Tuning a minibinder against a DUF1579 protein

The target was a DUF1579 domain-containing protein from Polyangiales, possibly one domain of it: MRRLTGAWSARIKHYERPNQPPRESSGEFLARMDIGGLFLCREVNFGMAGFQGRGITGYDASRGTYVGTWVDSTSPLIYRTEGHFDARGVYCEHSEVPSANGASNRLRLTTEVIAPNQMLLRIYEPDEVGNETLVIQIEHTRRRFID

The starting design was a 65-residue minibinder: MDARLERYYRNLRRRLKKLPEAERSAAYLEKTYRVYRASGSAEAAHELFFVIIKQSRAYFGGRPR

The two are predicted to dock like this:
Amino acid sequence: MRRLTGAWSARIKHYERPNQPPRESSGEFLARMDIGGLFLCREVNFGMAGFQGRGITGYDASRGTYVGTWVDSTSPLIYRTEGHFDARGVYCEHSEVPSANGASNRLRLTTEVIAPNQMLLRIYEPDEVGNETLVIQIEHTRRRFID
Amino acid sequence: MDARLERYYRNLRRRLKKLPEAERSAAYLEKTYRVYRASGSAEAAHELFFVIIKQSRAYFGGRPR
Repeated sequence: MRRLTGAWSARIKHYERPNQPPRESSGEFLARMDIGGLFLCREVNFGMAGFQGRGITGYDASRGTYVGTWVDSTSPLIYRTEGHFDARGVYCEHSEVPSANGASNRLRLTTEVIAPNQMLLRIYEPDEVGNETLVIQIEHTRRRFID
Repeated sequence: MDARLERYYRNLRRRLKKLPEAERSAAYLEKTYRVYRASGSAEAAHELFFVIIKQSRAYFGGRPR
């Protein structure tokens, strides 16, 4: 988790349709090891309407995975997250919230530090036939290190 | 003008109004829409689209329509 820490500027790309350029905007991401150094605490801010998001992730030794929560300004819902680092050190996770109608709302996310000051987040969702498509790519550039 | 984004907004707003638990989400959607209408910028359009996608997935499990 520590290599994800820092103050990051971000270019956010949102893919709406095949063969069209994505919608783009910029934002700020902050991540620190906090609460006794046990949790990665992340903060996201972007947009003119003031989108805010927060996540807290820690290691669950009994499960052998990282578990956490995500909340943001778009709804009062609390998302549950679970993830692991793969053999190449890519952080692979799923995010979901319980749905009253039983529909799946699980997203798959990957976070990869691709250079000392570059971090790439990708968000995938299944389409109607079950194929996963990239819907969001966030290209992070570290502005400074945070402990 | 982004006619597709306007359609997504209208449809989502209507569906959220039927859910009492979504009252604050509907208010946030309206705020974001007003910012988009006032600005007209591509960045504000993206922010509105982002909110629409997140709320559509969170409440209805799918893409906006």

The site combined target strands, bearing H14, R23, F46, F51, D72 and E125, with loops that included G47 to G50 and S73 to L77. The binder met it mainly through helices 2 and 3. All structures and binding effects described here came from prediction, and none from laboratory measurement. Each trial mutated the working design, meaning the best one so far.

Trial 1 was R63→Y, in the binder's tail, and the variant was expected to be a weaker binder. The arginine had rested on target E125 and formed a salt bridge with it, whereas tyrosine only grazed target E16. Binder K31 also lost its packing on target A49. Losing the charge pair was the likely cost, and R63 stayed.

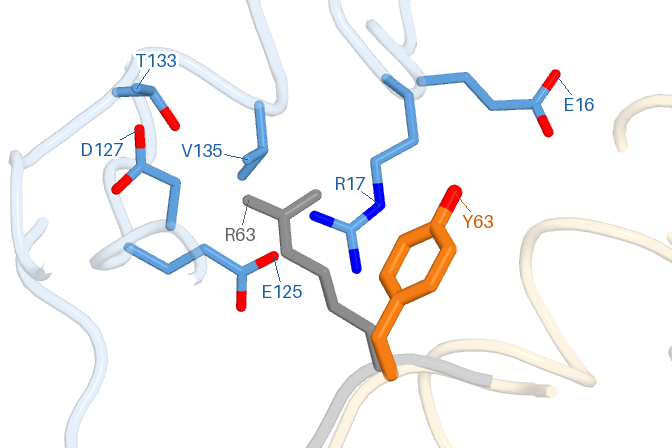
R63→Y near target E16, R17 and E125, with the old side chain gray, the new one orange and target residues blue. Only one of the repeated predictions is pictured each time, with dashes for its possible hydrogen bonds; the text follows the consensus of the predictions, so the two can differ.

In trial 2, R13→K in helix 1 left predicted binding about the same. Neither side chain made steady contact with the target, and both are positive, so little changed. The mutation was not kept.

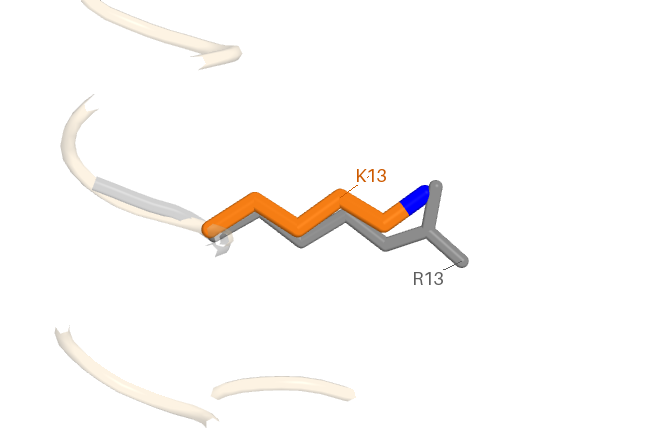
R13→K, with no target residue close enough to be drawn.

Trial 3, F49→A in helix 3, was expected to give a weaker binder and was dropped. The phenylalanine ring had lain against target H14, E16 and R23, which alanine could hardly reach. Other contacts went too, including the salt bridge from binder R4 to target E16. The ring probably both covered this patch and steadied the wider fit.

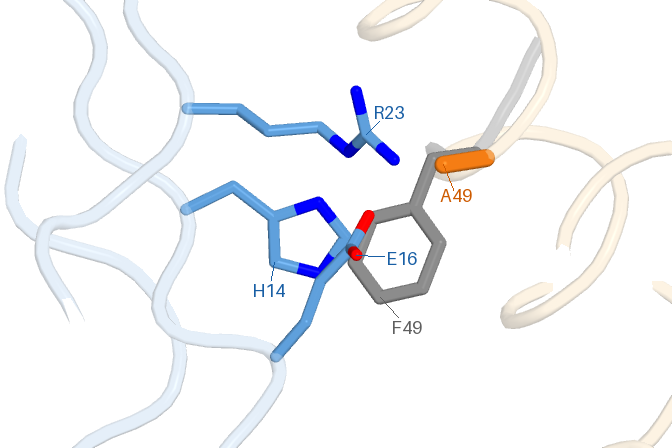
F49→A beside target H14, E16 and R23.

With Q55→I in helix 3, trial 4 produced what was expected to be a stronger binder. Glutamine had hydrogen-bonded to the backbone of target T74; isoleucine packed against that residue instead. Binder K54 also gained packing on target F51, and the backbone of binder A58 bonded to target N105. Threonine offers a methyl group, so a nonpolar neighbour may have suited it better than a flexible amide. This variant became the working design.

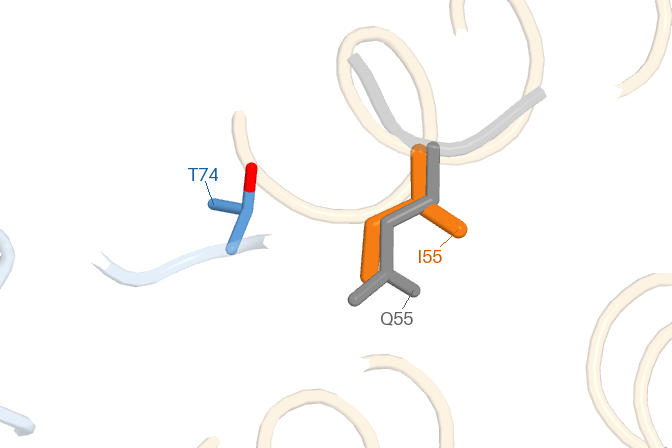
Q55→I beside target T74.

Trial 5 added I53→A, also in helix 3, and this too was expected to be a stronger binder. Isoleucine had packed on target H14, while alanine scarcely touched it. Meanwhile binder Y8 settled against target E16, and the backbone of binder Y59 bonded to target N101. Removing bulk may have let the binder seat better, and alanine also favors a helix. The working design now carried Q55→I + I53→A.

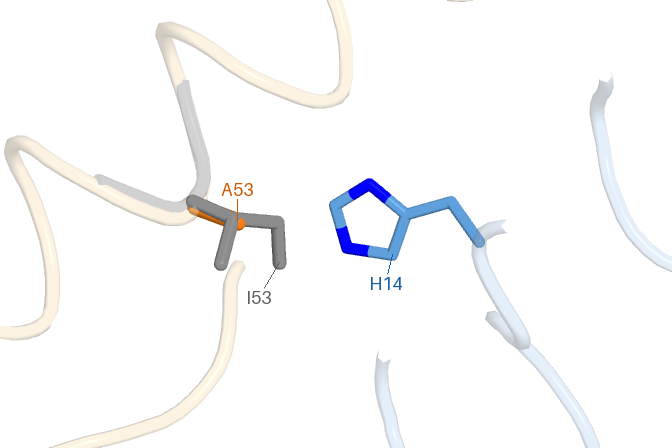
I53→A beside target H14.

Trial 6, F60→L in helix 3, made no real difference to predicted binding. Phenylalanine had only brushed target N101 and A103, and leucine brushed A103. The backbone bond from binder A58 to target N105 vanished without evident cost. F60 was retained.

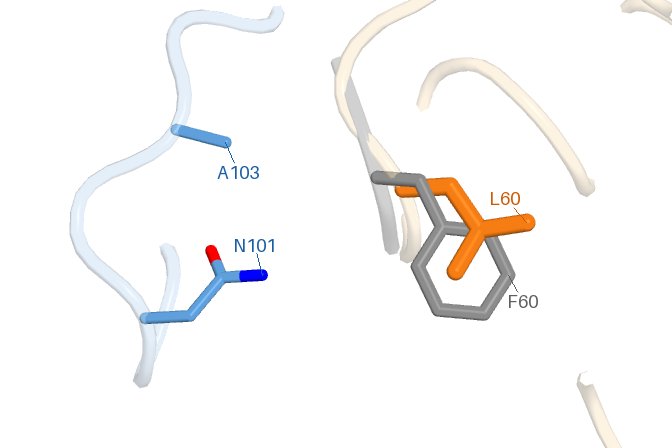
F60→L near target N101 and A103.

In trial 7, F60→I was likewise expected to bind about as well as the working design. Isoleucine skimmed target N101, and the A58 bond again disappeared. Binder R63 gained a hydrogen bond to the backbone of target E125, while binder R7 approached the similarly charged target R17. Position 60 seemed too peripheral for the choice among these nonpolar residues to matter, and it stayed unchanged.

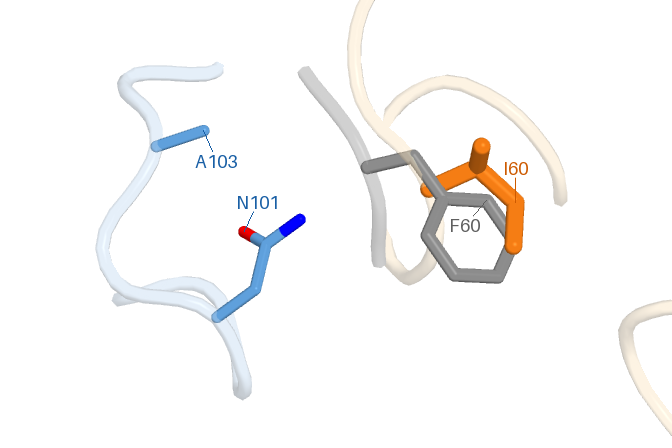
F60→I near target N101 and A103.

Trial 8 tested F49→H, which was expected to be a much weaker binder. Histidine kept the packing on target H14, E16 and R23 and added a hydrogen bond to H14. However, binder H46 lost its own bond to H14, gaining one to the backbone of target S25, and the Y8 packing and Y59 backbone bond were lost. Together with the alanine result, this suggested that the patch preferred a large nonpolar ring to a small or polar group. F49 stayed.

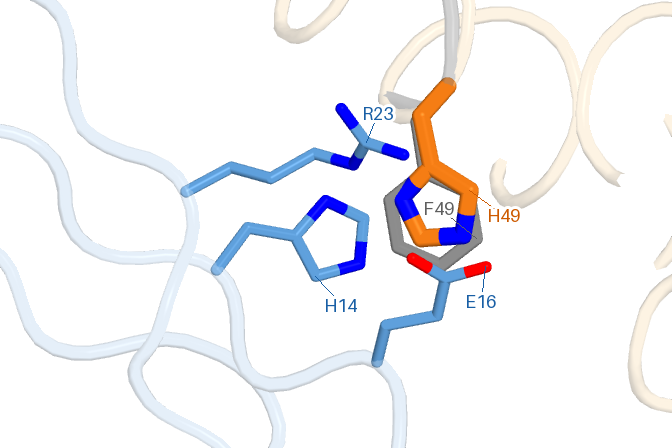
F49→H beside target H14, E16 and R23.

For trial 9, R24→Q in helix 2, the predicted strength was essentially unchanged. Glutamine packed on target P76, which arginine had only grazed, but this extra contact brought no clear benefit. It was not carried forward.

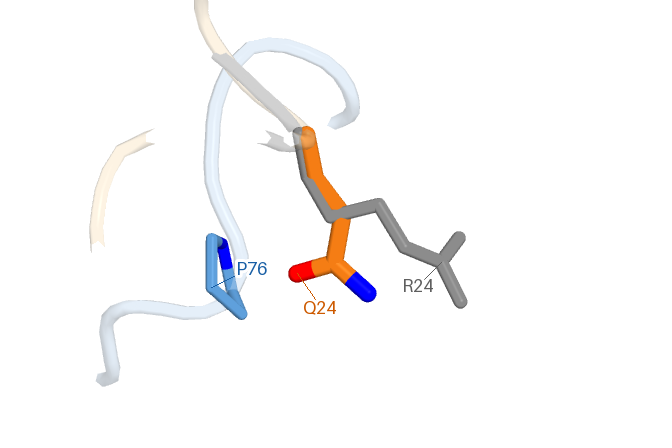
R24→Q near target P76.

Trial 10, H46→A in helix 3, also left expected binding roughly level. Histidine had packed on target I12, H14, R23, E24 and S25, hydrogen-bonding to H14 and S25. Alanine kept just the packing on H14 and R23, and binder R4 and Y8 lost their hold on target E16. The contacts did not explain this tolerance, a reminder that a well-connected residue can be replaceable. The working design kept H46.

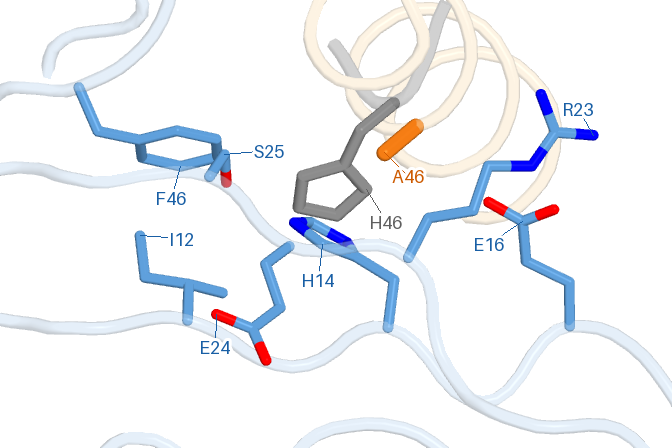
H46→A among target I12, H14, R23, E24 and S25.

A weaker binder was expected from Y8→V, the helix 1 mutation of trial 11. Tyrosine had packed on target E16 and hydrogen-bonded to it, while valine made no steady contact. The A58 backbone bond was lost as well. Valine presumably lacked both the reach and the hydroxyl needed here, so Y8 remained.

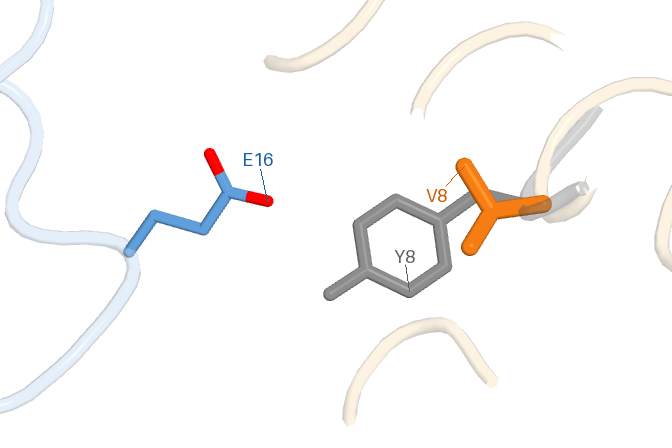
Y8→V near target E16.

Trial 12 introduced R57→V in helix 3, and the result was expected to be a far weaker binder. Arginine had packed on target N105 and L107 and formed a salt bridge with target E125. Valine retained only L107, and the Y59 backbone bond disappeared. The position apparently needed a long side chain ending in a positive charge, and valine was rejected.

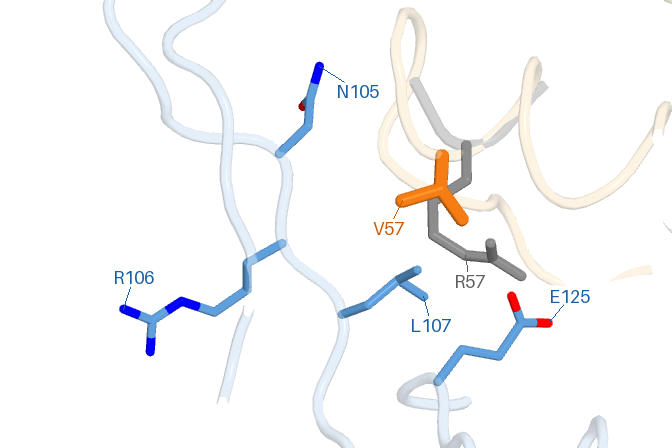
R57→V near target N105, L107 and E125.

In trial 13, D2→R in the binder's opening loop was expected to make a weaker binder. Aspartate had formed a salt bridge with target R23; arginine found no steady partner, and the Y59 backbone bond was lost. Reversing the charge probably turned attraction into repulsion. D2 was kept.

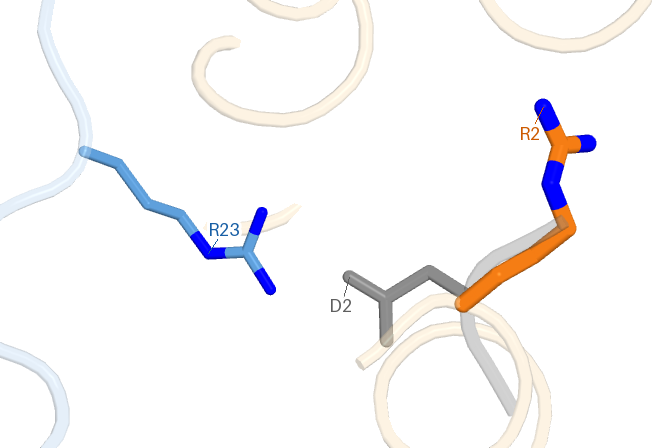
D2→R near target R23.

Trial 14 made E21→T, in the loop before helix 2, and was expected to yield a much weaker binder. Glutamate had only brushed target A100, yet the variant could not be placed on the target with confidence. So slight a contact did not explain the result, and the cause remained uncertain. E21 stayed.

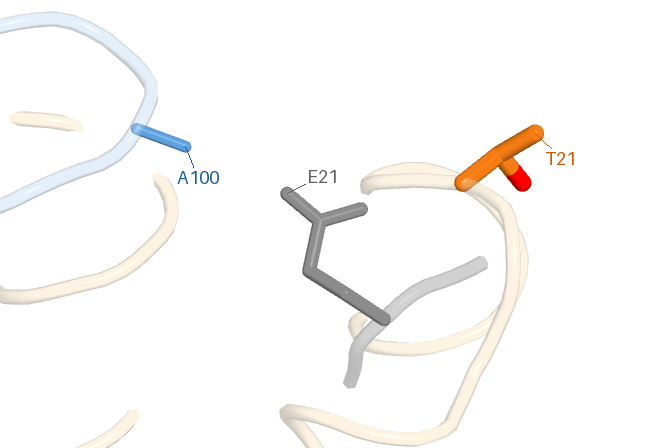
E21→T near target A100, with the variant laid onto the earlier design's pose.

The H46→E variant of trial 15 was expected to be a weaker binder and was set aside. Glutamate formed a salt bridge with target R23 and packed on R23 and E24, but gave up histidine's contacts with I12, H14 and S25. Binder F50 lost target I136, and the Y59 backbone bond went too. Since alanine had been tolerated, the likelier problem was the added negative charge, close to target E24.

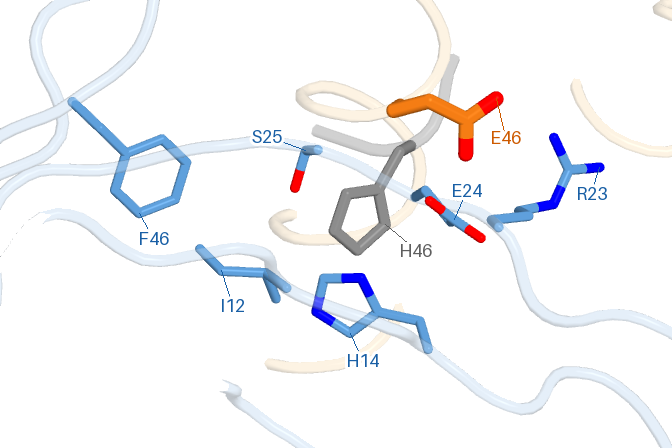
H46→E among target H14, R23, E24 and S25.

Trial 16, K54→E in helix 3, was expected to be a far weaker binder. Lysine had packed on target F51 and D72 and formed a salt bridge with D72. The variant had no reliable pose, so its contacts were unknown, but repulsion between glutamate and D72 was a plausible cause. K54 stayed.

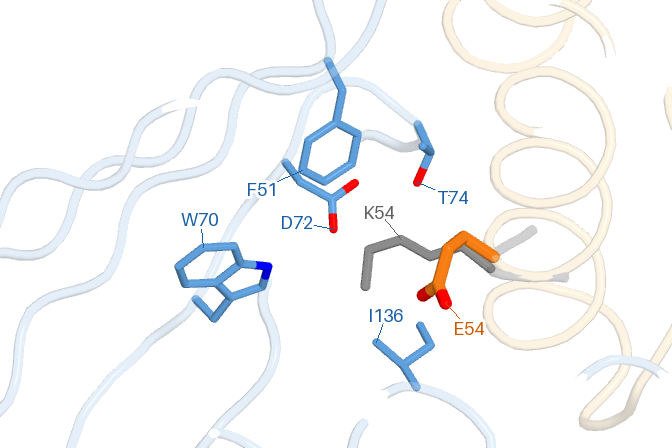
K54→E near target F51, W70 and D72.

In trial 17, Y59→L in helix 3 gave what was expected to be a weaker binder. Tyrosine had packed on target S75 and L77 while its backbone bonded to target N101. Leucine lost that packing, and its backbone bonded to target S99 instead. The broad ring probably spanned this surface better, and it was retained.

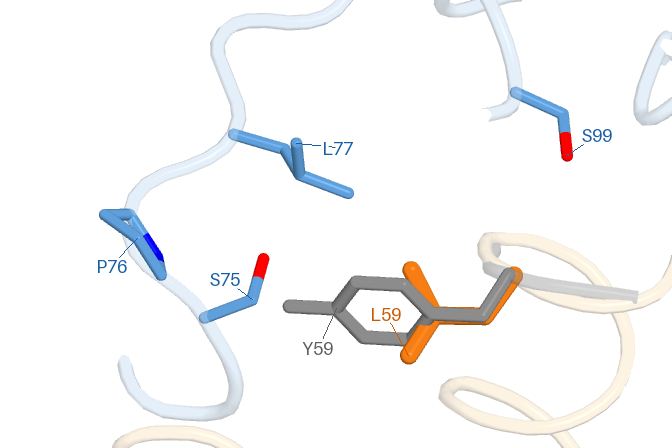
Y59→L near target S75, L77 and S99.

The best design overall carried I53→A + Q55→I. It had a confidently predicted interface and was expected to be a far stronger binder than the start: MDARLERYYRNLRRRLKKLPEAERSAAYLEKTYRVYRASGSAEAAHELFFVIAKISRAYFGGRPR

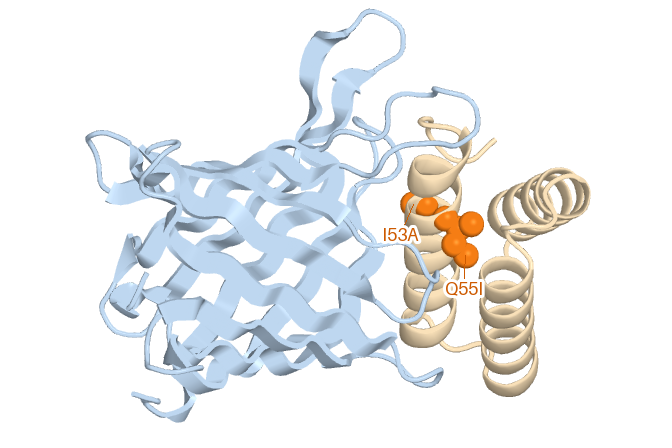
The final complex, with the target pale blue, the binder pale orange and the side chains that differ from the start as orange spheres.

For this target, the predictions favored a binder anchored by helix 3, with positive K54 and R57 facing target D72 and E125, and nonpolar F49 over target H14, E16 and R23. They preferred small alanine at binder position 53, isoleucine at 55 against target T74, tyrosines at 8 and 59, and negative D2 opposite target R23. Keeping binder E21 and R63 was also favored, although E21's role was unexplained and R63's salt bridge was not seen in the final interface. Binder Y28, E47 and F50 made extensive contacts but went untested, while positions 13, 24 and 60 tolerated the substitutions tried. The changes to avoid were reversing or removing the paired charges, replacing those aromatic rings at 8, 49 and 59 with smaller or more polar groups, and placing an acid at 46.